A glutamate stands out on this target's binding site, a negative charge on a helix at the edge of a patch rich in leucine and isoleucine. The target is an 8-oxoguanine DNA glycosylase/AP lyase, a DNA repair enzyme, from a Candidatus Bathyarchaeota archaeon, and the binder is a nanobody.

The target sequence, possibly one domain of the protein: MRDGFVRGLVDRRVSEFLSVYGAGDRRWFEELVFCILTANSSAETGIRCVEALKARGLIFDGSVGDVARVLREAGHRFWRVRAGFIVGARRWVPGLRARVLSFGEPVAMRRWLVSRIKGIGWKESSHFLRNVGILDVAIIDRHILRVMREYGLISWSGRTLTESRYLRYERILKGIAEELGIPVGVLDLYLWYIRTGKVLK

The starting nanobody: QVQLVESGGGLVRPGGSLRLSCAASGSISSLYSIGWYRQAPGKQRELVARIIVFDLLNYADSVKGRFTISRDNAKNAVYLQMNSLKPEDTAVYYCNARPNLYSSYQYWGQGTQVTVSS

This is the structural model for those sequences.
């Protein structure tokens, strides 16, 4: 990549993801909660909300009502529904890491996440895997889709992607990442930096 | 379908600068990539710098910090600013365009000679 300053920021963020890979179920669940909270929202909002929940001991414990109140106070637009998703997902905390890894391939990991965890679609499951150090996945949100269409790489209608289309568009992004010598999950950080000037998660 | 015409090559002393231009016959904003390759006598053609989709920039290690690629979509032009030139930069410089990621079709210009010599 061209900019040594930007590469340094990206490398530090990737190191953080890789450190999470070796962490336990509770750390992985915190990232899952982050990804639930970034759906149709910003990374900044997700970070703020996770911090607020952690400060109150509400990631792993507490009622839906307690979680909802803290999310509302932190400014999450979808605080009521997301609180339900978070509390419902707690059932998976014991053995979360080993269970996800048991599927072997990232596609199978995402299929399980999407099928079992409310609030987790193909973008959120991909975001989760990347953030816990499984870098061979593309995070394809509406911003990325808009840019891919602008460049004529896809003919996206504006609708939510099926699994089949998600994986097809992911392959295109993998081709670009391969030419740059980086994992596709890392490419996402550069694309967001070009757009925003920030390297977040 | 896309014609590429390079200009701006020449003879320059070590440490000097040159600016290469590539004029395209059509829009460059929709291409997968556009940029510069070079070939020295008896050597293989090598990437110098390119702009790929998403405005991502890709430089050869040997030119990082010295060369800068840019484009002007309104003029359908791509530029290579070459600073701190060295004798090993001596080569024919080619403009190259790739319409899409998996296409075997690429468009090449005629080349422009850059010679760095005392």
């Amino acid at each position: 990549m061209r900019d040594g300053f930007v590469r340094g920021l990206v490398d530090r963020r990737v190191s953080e993801f890789l450190s999470v890979y070796g962490a336990g179920d509770r750390r992985w669940f915190e990232e899952l909660v982050f990804c639930i909270l970034t759906a149709n929202s910003s990374a900044e909002t997700g970070i703020r909300c996770v911090e607020a929940l952690k400060a109150r001991g509400l990631i792993f414990d507490g009622s839906v009502g307690d979680v909802a109140r803290v999310l509302r106070e932190a400014g999450h637009r979808f605080w009521r529904v997301r609180a339900g998703f978070i509390v419902g997902a707690r059932r998976w905390v014991p053995g979360l890491r080993a269970r996800v890894l048991s599927f072997g391939e990232p596609v199978a990991m995402r299929r399980w996440l999407v099928s079992r965890i409310k609030g987790i679609g193909w973008k959120e499951s991909s975001h989760f895997l990347r953030n816990v150090g499984i870098l061979d996945v593309a995070i394809i949100d509406r911003h990325i889709l808009r840019v891919m269409r602008e460049y004529g790489l896809i003919s996206w209608s504006g609708r939510t992607l099926t699994e089949s289309r998600y994986l097809r568009y992911e392959r295109i992004l993998k081709g670009i990442a391969e030419e740059l010598g980086i994992p596709v999950g890392v490419l996402d950080l550069y694309l967001w930096y070009i757009r925003t000037g920030k390297v977040l998660k | 379908q896309v014609q590429l015409v390079e200009s701006g090559g020449g003879l320059v002393r070590p440490g000097g600068s040159l600016r290469l231009s590539c004029a395209a016959s059509g829009s460059i904003s929709s291409l997968y990539s556009i940029g510069w390759y070079r070939q020295a006598p008896g050597k293989q053609r090598e990437l110098v710098a390119r702009i790929i989709v998403f405005d991502l920039l890709n430089y050869a290690d040997s030119v990082k910090g010295r060369f800068t690629i840019s484009r002007d979509n309104a003029k359908n032009a791509v530029y290579l600013q070459m600073n701190s030139l060295k004798p090993e930069d001596t080569a024919v410089y080619y403009c190259n365009a790739r319409p899409n990621l998996y296409s075997s079709y690429q468009y090449w210009g005629q080349g422009t000679q850059v010679t760095v010599s005392s």

Every structure and every change in binding described here comes from computation, and none from measurement. Residues are numbered sequentially along each chain, without an antibody numbering scheme.

That glutamate is the target's E179. At the start, the binder's R50 and R98 form salt bridges with it and Y32 adds a hydrogen bond, while the binder's CDR2 loop lays I52, V53, F54 and L56 against the neighboring hydrophobic surface. Each variant carries one substitution and is compared with the incumbent, the best design up to that point.

The binder's S30, in CDR1, only grazes the target's Y151. Does S30K strengthen or weaken the complex? It is predicted to strengthen it, and the variant becomes the incumbent. The lysine forms a salt bridge with the target's E150. Elsewhere, the binder's F54 and L56 pick up the target's I144 and L187, respectively, though F54 loses a backbone hydrogen bond to Y151. The gain plausibly comes from engaging a stretch of helix that serine hardly reaches.

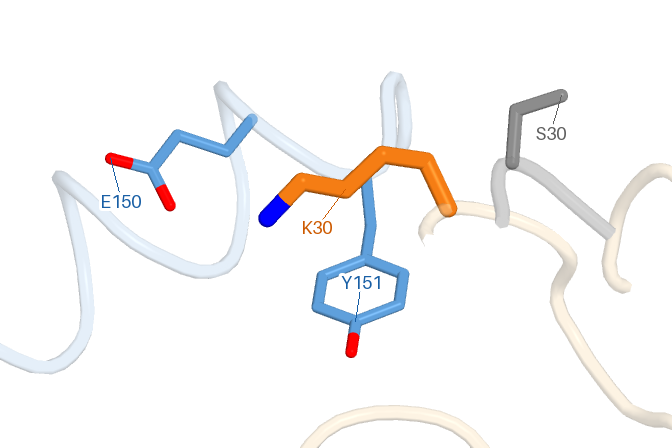
S30K beside the target's E150 and Y151, with the old side chain in gray, the new one in orange and target residues in blue. Throughout, dashed lines are the polar contacts of just the one model drawn; a bond that most other predictions lack is treated as absent in the text.

What happens to affinity when K30W replaces that lysine, E150's salt-bridge partner, with tryptophan? Predicted affinity holds about steady, so K30 stays. The tryptophan lies against E150 and Y151, the F54 backbone hydrogen bond returns, and the binder's L101 meets the target's L153. These contacts may make up for the missing charge pair.

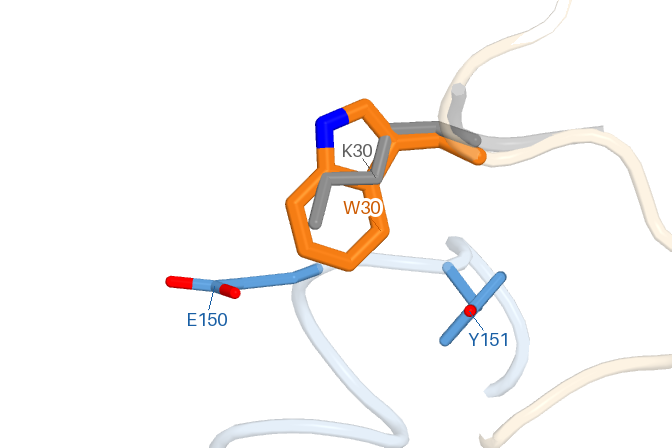
K30W with the target's E150 and Y151.

In CDR2, the binder's L56 nestles against the target's L187, L191 and I194. Is L56R likely to harm binding? Yes, it is predicted to be very harmful, and the incumbent stands. The variant cannot be placed on the target with confidence, so there are no new contacts to trust. Arginine would probably have to bury its charge among hydrocarbon side chains that cannot replace the water it gives up.

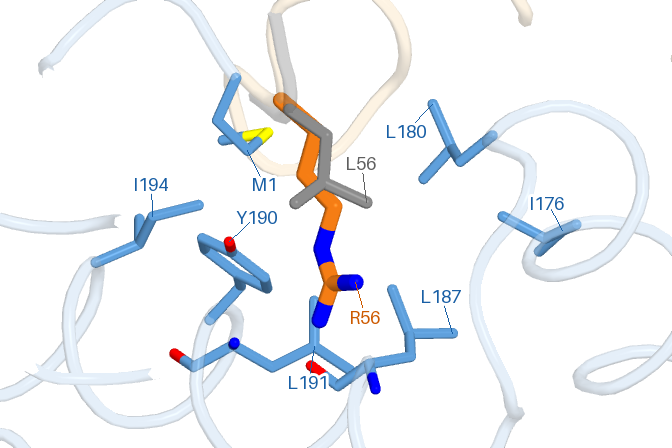
L56R, laid onto the incumbent's pose, among target residues including L187, L191 and I194.

Over in CDR3, the binder's L101 now makes only glancing contact with the target's L153, I172 and E179. Is L101Q one to keep or toss? Keep: predicted binding improves, and Q101 is carried forward. The glutamine hydrogen-bonds to the backbone of I172, and F54 regains its backbone bond to Y151. An amide with a specific partner seems to be worth more here than a loosely seated leucine.

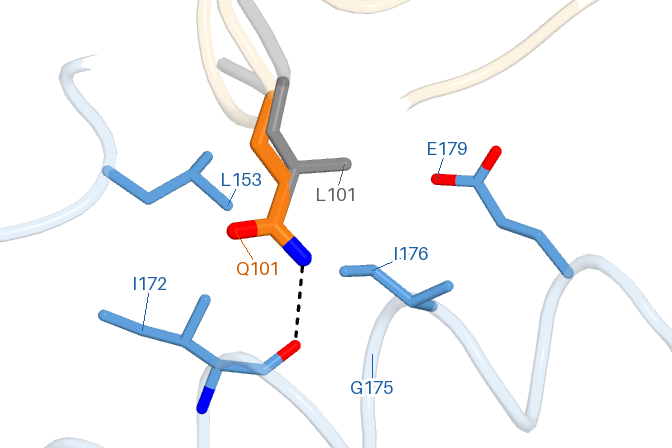
L101Q near the target's L153, I172, G175, I176 and E179.

Also in CDR3, the binder's R98 supplies one of the salt bridges to E179. Does R98I make the nanobody a weaker binder? Yes, weaker in the prediction, so the arginine stays. Isoleucine finds no lasting contact with the target. Being shorter and uncharged, it has little to offer a carboxylate, and the bridge from R50 apparently cannot cover the loss.

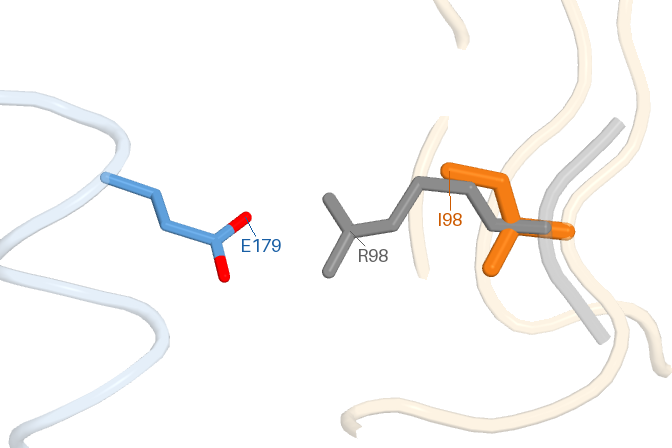
R98I with the target's E179.

Back in CDR2, the binder's I52 rests on the target's L180. Does I52L improve binding, or is it a liability? It improves computed binding, and L52 joins the incumbent. Leucine touches the same L180, while the binder's Y32 gains contact with the target's L153. The two side chains are isomers, so shape is the likely explanation: moving the branch one carbon outward may let the surfaces settle together more snugly.

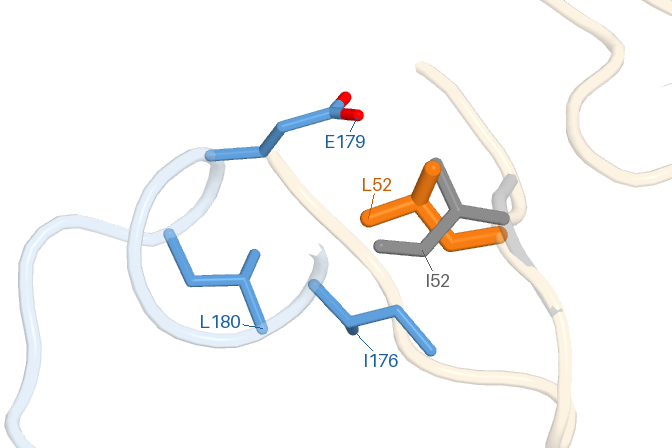
I52L near the target's I176, E179 and L180.

Does L52N, which swaps that same leucine on L180 for asparagine, strengthen or weaken the complex? The prediction is a much weaker complex, and L52 is retained. No reliable binding arrangement emerges for the variant. Asparagine branches much as leucine does but ends in a polar amide, which suggests that this spot needs hydrophobic character as well as a suitable outline.

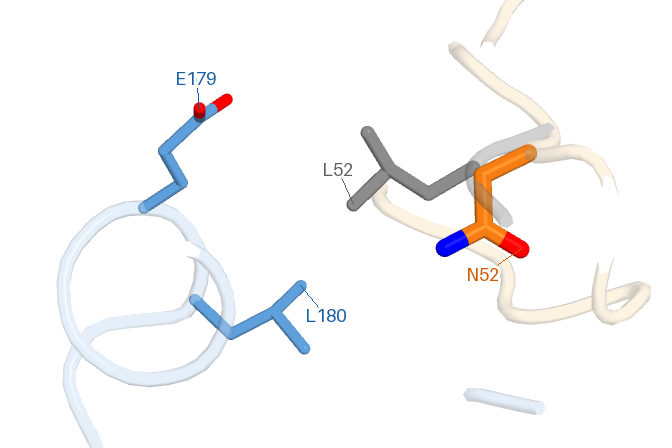
L52N, superimposed on the incumbent's pose, with the target's E179 and L180.

The binder's K30 still pairs with the target's E150. What does K30T do to affinity? Computed affinity hardly moves, and the incumbent keeps its lysine. Threonine sits against E150 and Y151 without a salt bridge. Since three very different side chains perform alike, what they have over serine is probably contact with this part of the helix, whether or not a charge is involved.

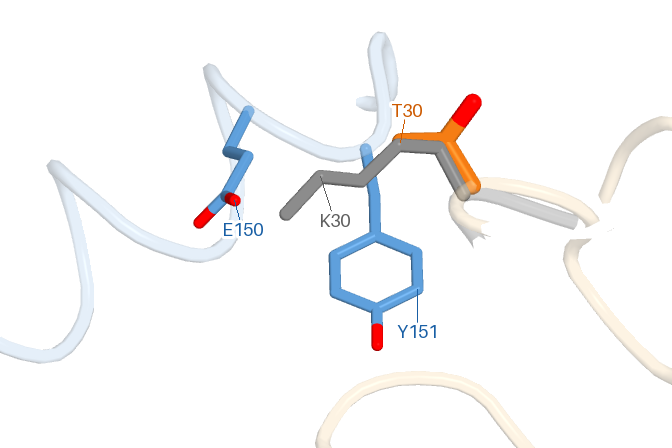
K30T with the target's E150 and Y151.

The binder's L57, in CDR2, just brushes M1 at the start of the target chain. Is L57A likely to be harmful? Yes, predicted binding falls, and the leucine stays. Alanine only skims the target's L180, and its neighbors shift: F54 gains Y151, L153 and I176 but loses I144, while L56 loses L187. The faint contact with M1 hardly explains the result. L57 may instead help hold the loop in a shape that seats those neighbors well.

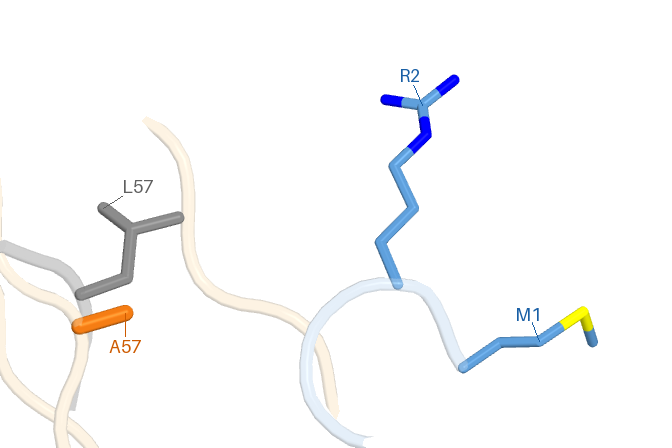
L57A near the target's M1 and R2.

Two positions along, the binder's Y59 leans on the target's R2. Should Y59F be kept or tossed? Either would do, as modelled binding is essentially unaffected, and Y59 remains. Phenylalanine holds no consistent contact with the target, and Y32 lets go of L153. Neither those contacts nor the tyrosine's hydroxyl appears to count for much.

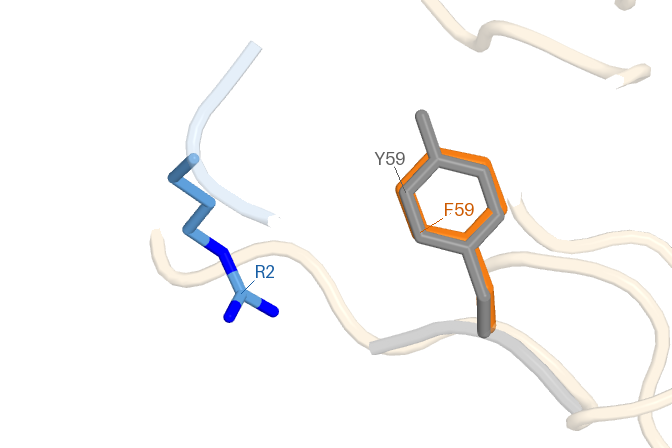
Y59F with the target's R2.

Between them, the binder's N58 lies against the target's L180. Does N58A make for a weaker binder? Yes, binding is expected to weaken, so N58 is retained. Alanine scarcely reaches L180. The binder's V53 gains L153 and F54 trades I144 for I176, while K30 loses its bridge to E150. Asparagine's extra bulk probably helps cover L180 and steady the whole arrangement, even though the side chain is polar.

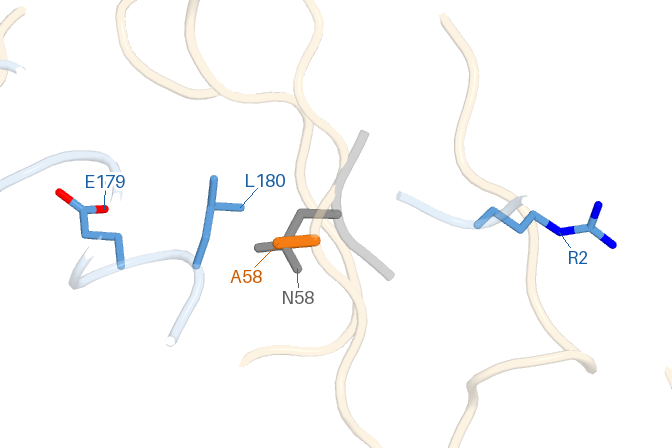
N58A near the target's R2, E179 and L180.

The binder's F54, in CDR2, is surrounded by the target's I144, V147, M148, L173 and L191, and its backbone hydrogen-bonds to Y151. Is F54I an improvement or a liability? It is a severe liability in the prediction, and the incumbent is unchanged. How this variant would sit on the target is uncertain. Isoleucine is hydrophobic too, but it is smaller and branches near the backbone, so it likely cannot fill the pocket as the flat ring does.

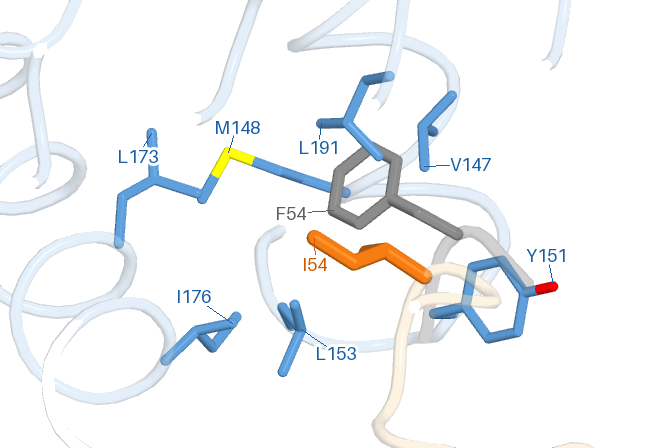
F54I among target residues including V147, M148, Y151, L173 and L191.

L52G removes the binder's leucine side chain from its seat on the target's L180. Does that strengthen or weaken the complex? It weakens the modelled complex greatly, so L52 stays. Glycine makes only a faint contact with Y151, and although the binder's L57 now rests on R2, R50 loses its salt bridge to E179. An empty space and a more flexible loop may together unsettle the nearby charge pair.

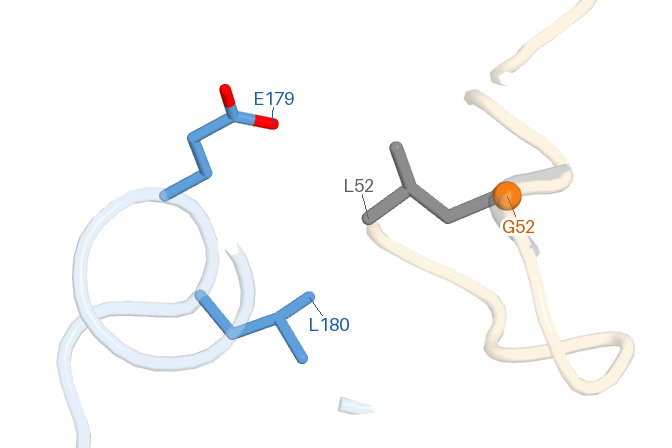
L52G with the target's E179 and L180.

In CDR1, the binder's S29 is just within reach of the target's Y151. How does affinity respond to S29N? It is predicted to stay about level, and the serine remains. Asparagine makes no persistent contact with the target. The position seems peripheral enough that one small polar residue serves as well as the other.

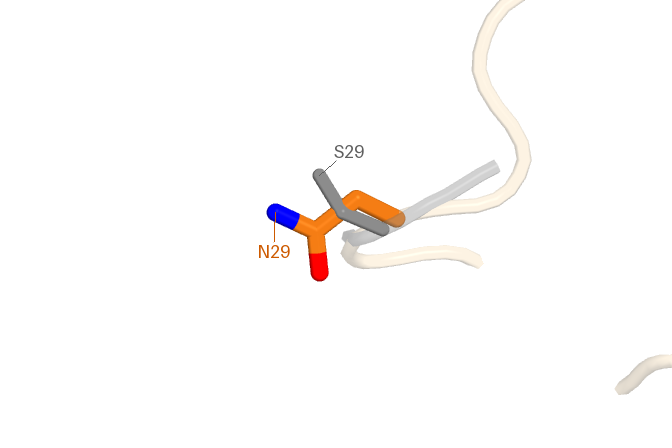
S29N, with no target residue close enough to be drawn.

F54N puts an amide in place of the binder's ring, which fills the pocket of I144, V147, M148, L173 and L191 beside a backbone bond to Y151. Is it likely to be harmful? Yes, predicted binding drops steeply, and F54 is kept. The nanobody takes up a different pose, in which the asparagine has no stable contact with the target. With both a smaller hydrophobic residue and a polar one faring so poorly, the ring looks like the anchor that sets the binder's position.

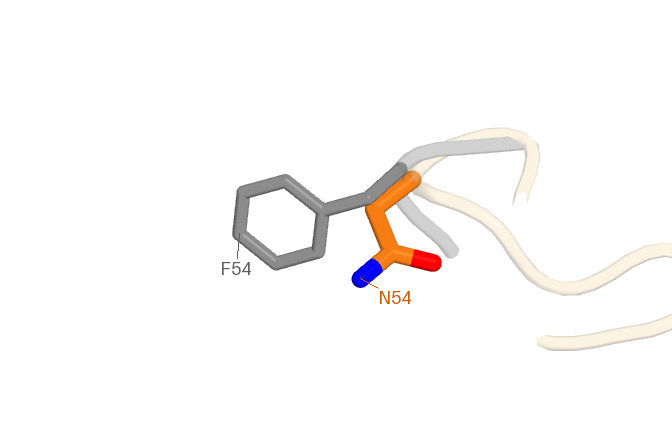
F54N, with the incumbent laid onto the variant's pose and no target residue near enough to show.

The binder's Y102, in CDR3, has no regular contact with the target. Is Y102D a substitution to keep or toss? Keep, because computed binding improves, and the variant becomes the incumbent. Aspartate does not settle against the target either, and F54 loses its backbone hydrogen bond to Y151. The contacts do not explain this gain. An effect on loop shape or overall charge is possible, but that is conjecture.

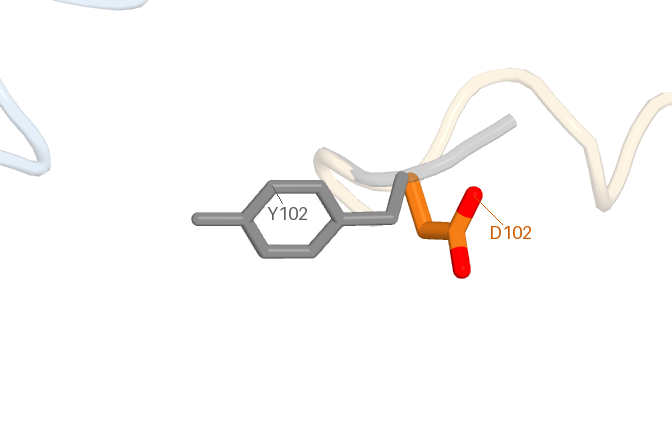
Y102D, with no target residue within drawing range.

The binder's Y32, in CDR1, lies against the target's L153, I176 and E179 and hydrogen-bonds to that glutamate. Does Y32V leave a weaker binder? Yes, the predicted binding is weaker, and the tyrosine stays. Valine manages only a light touch on L153. It lacks both the ring's reach and the hydroxyl, and either loss could account for the decline.

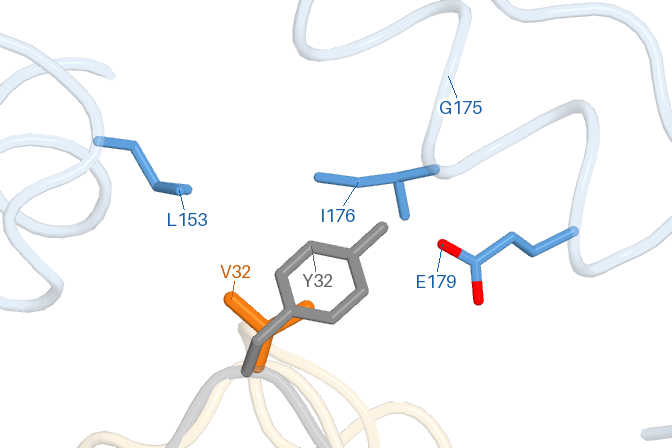
Y32V near the target's L153, G175, I176 and E179.

The best design overall carries S30K, I52L, L101Q and Y102D. It is predicted to bind far better than the starting nanobody, and its interface is modelled with confidence.

The final sequence: QVQLVESGGGLVRPGGSLRLSCAASGSISKLYSIGWYRQAPGKQRELVARILVFDLLNYADSVKGRFTISRDNAKNAVYLQMNSLKPEDTAVYYCNARPNQDSSYQYWGQGTQVTVSS

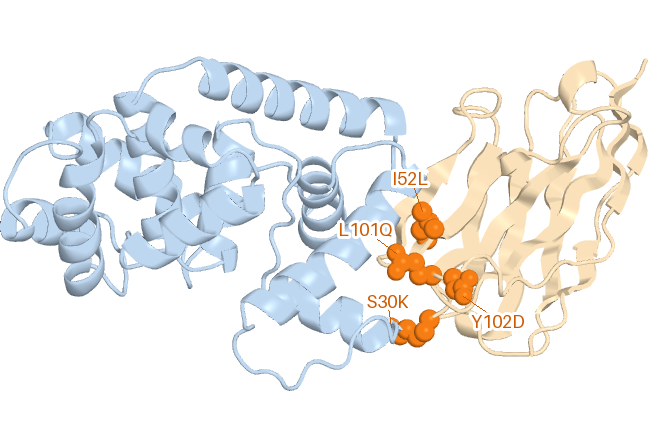
The final complex, with the target in pale blue, the binder in pale orange and the side chains that differ from the start as orange spheres.

For this target, the predictions favor a hydrophobic CDR2 core with polar partners around it. They favor phenylalanine at binder position 54, filling the target's pocket of I144, V147, M148, L173 and L191; leucine at 56, against L187, L191 and I194; and leucine at 52, against L180. The largest predicted losses come from making these positions polar or charged, or from shrinking 52 or 54. Trimming L57 or N58 to alanine is also best avoided.

Around that core, the modelled interface holds the target's E179 with the binder's R50, R98 and Y32, and short hydrophobic replacements at 98 or 32 cost predicted binding. Glutamine at 101 suits the backbone of the target's I172, and aspartate is favored over tyrosine at 102 for reasons that remain unclear. Position 30 benefits from touching the target's E150 and Y151, which lysine, tryptophan and threonine all do, while 29 and 59 tolerate the conservative swaps tried there.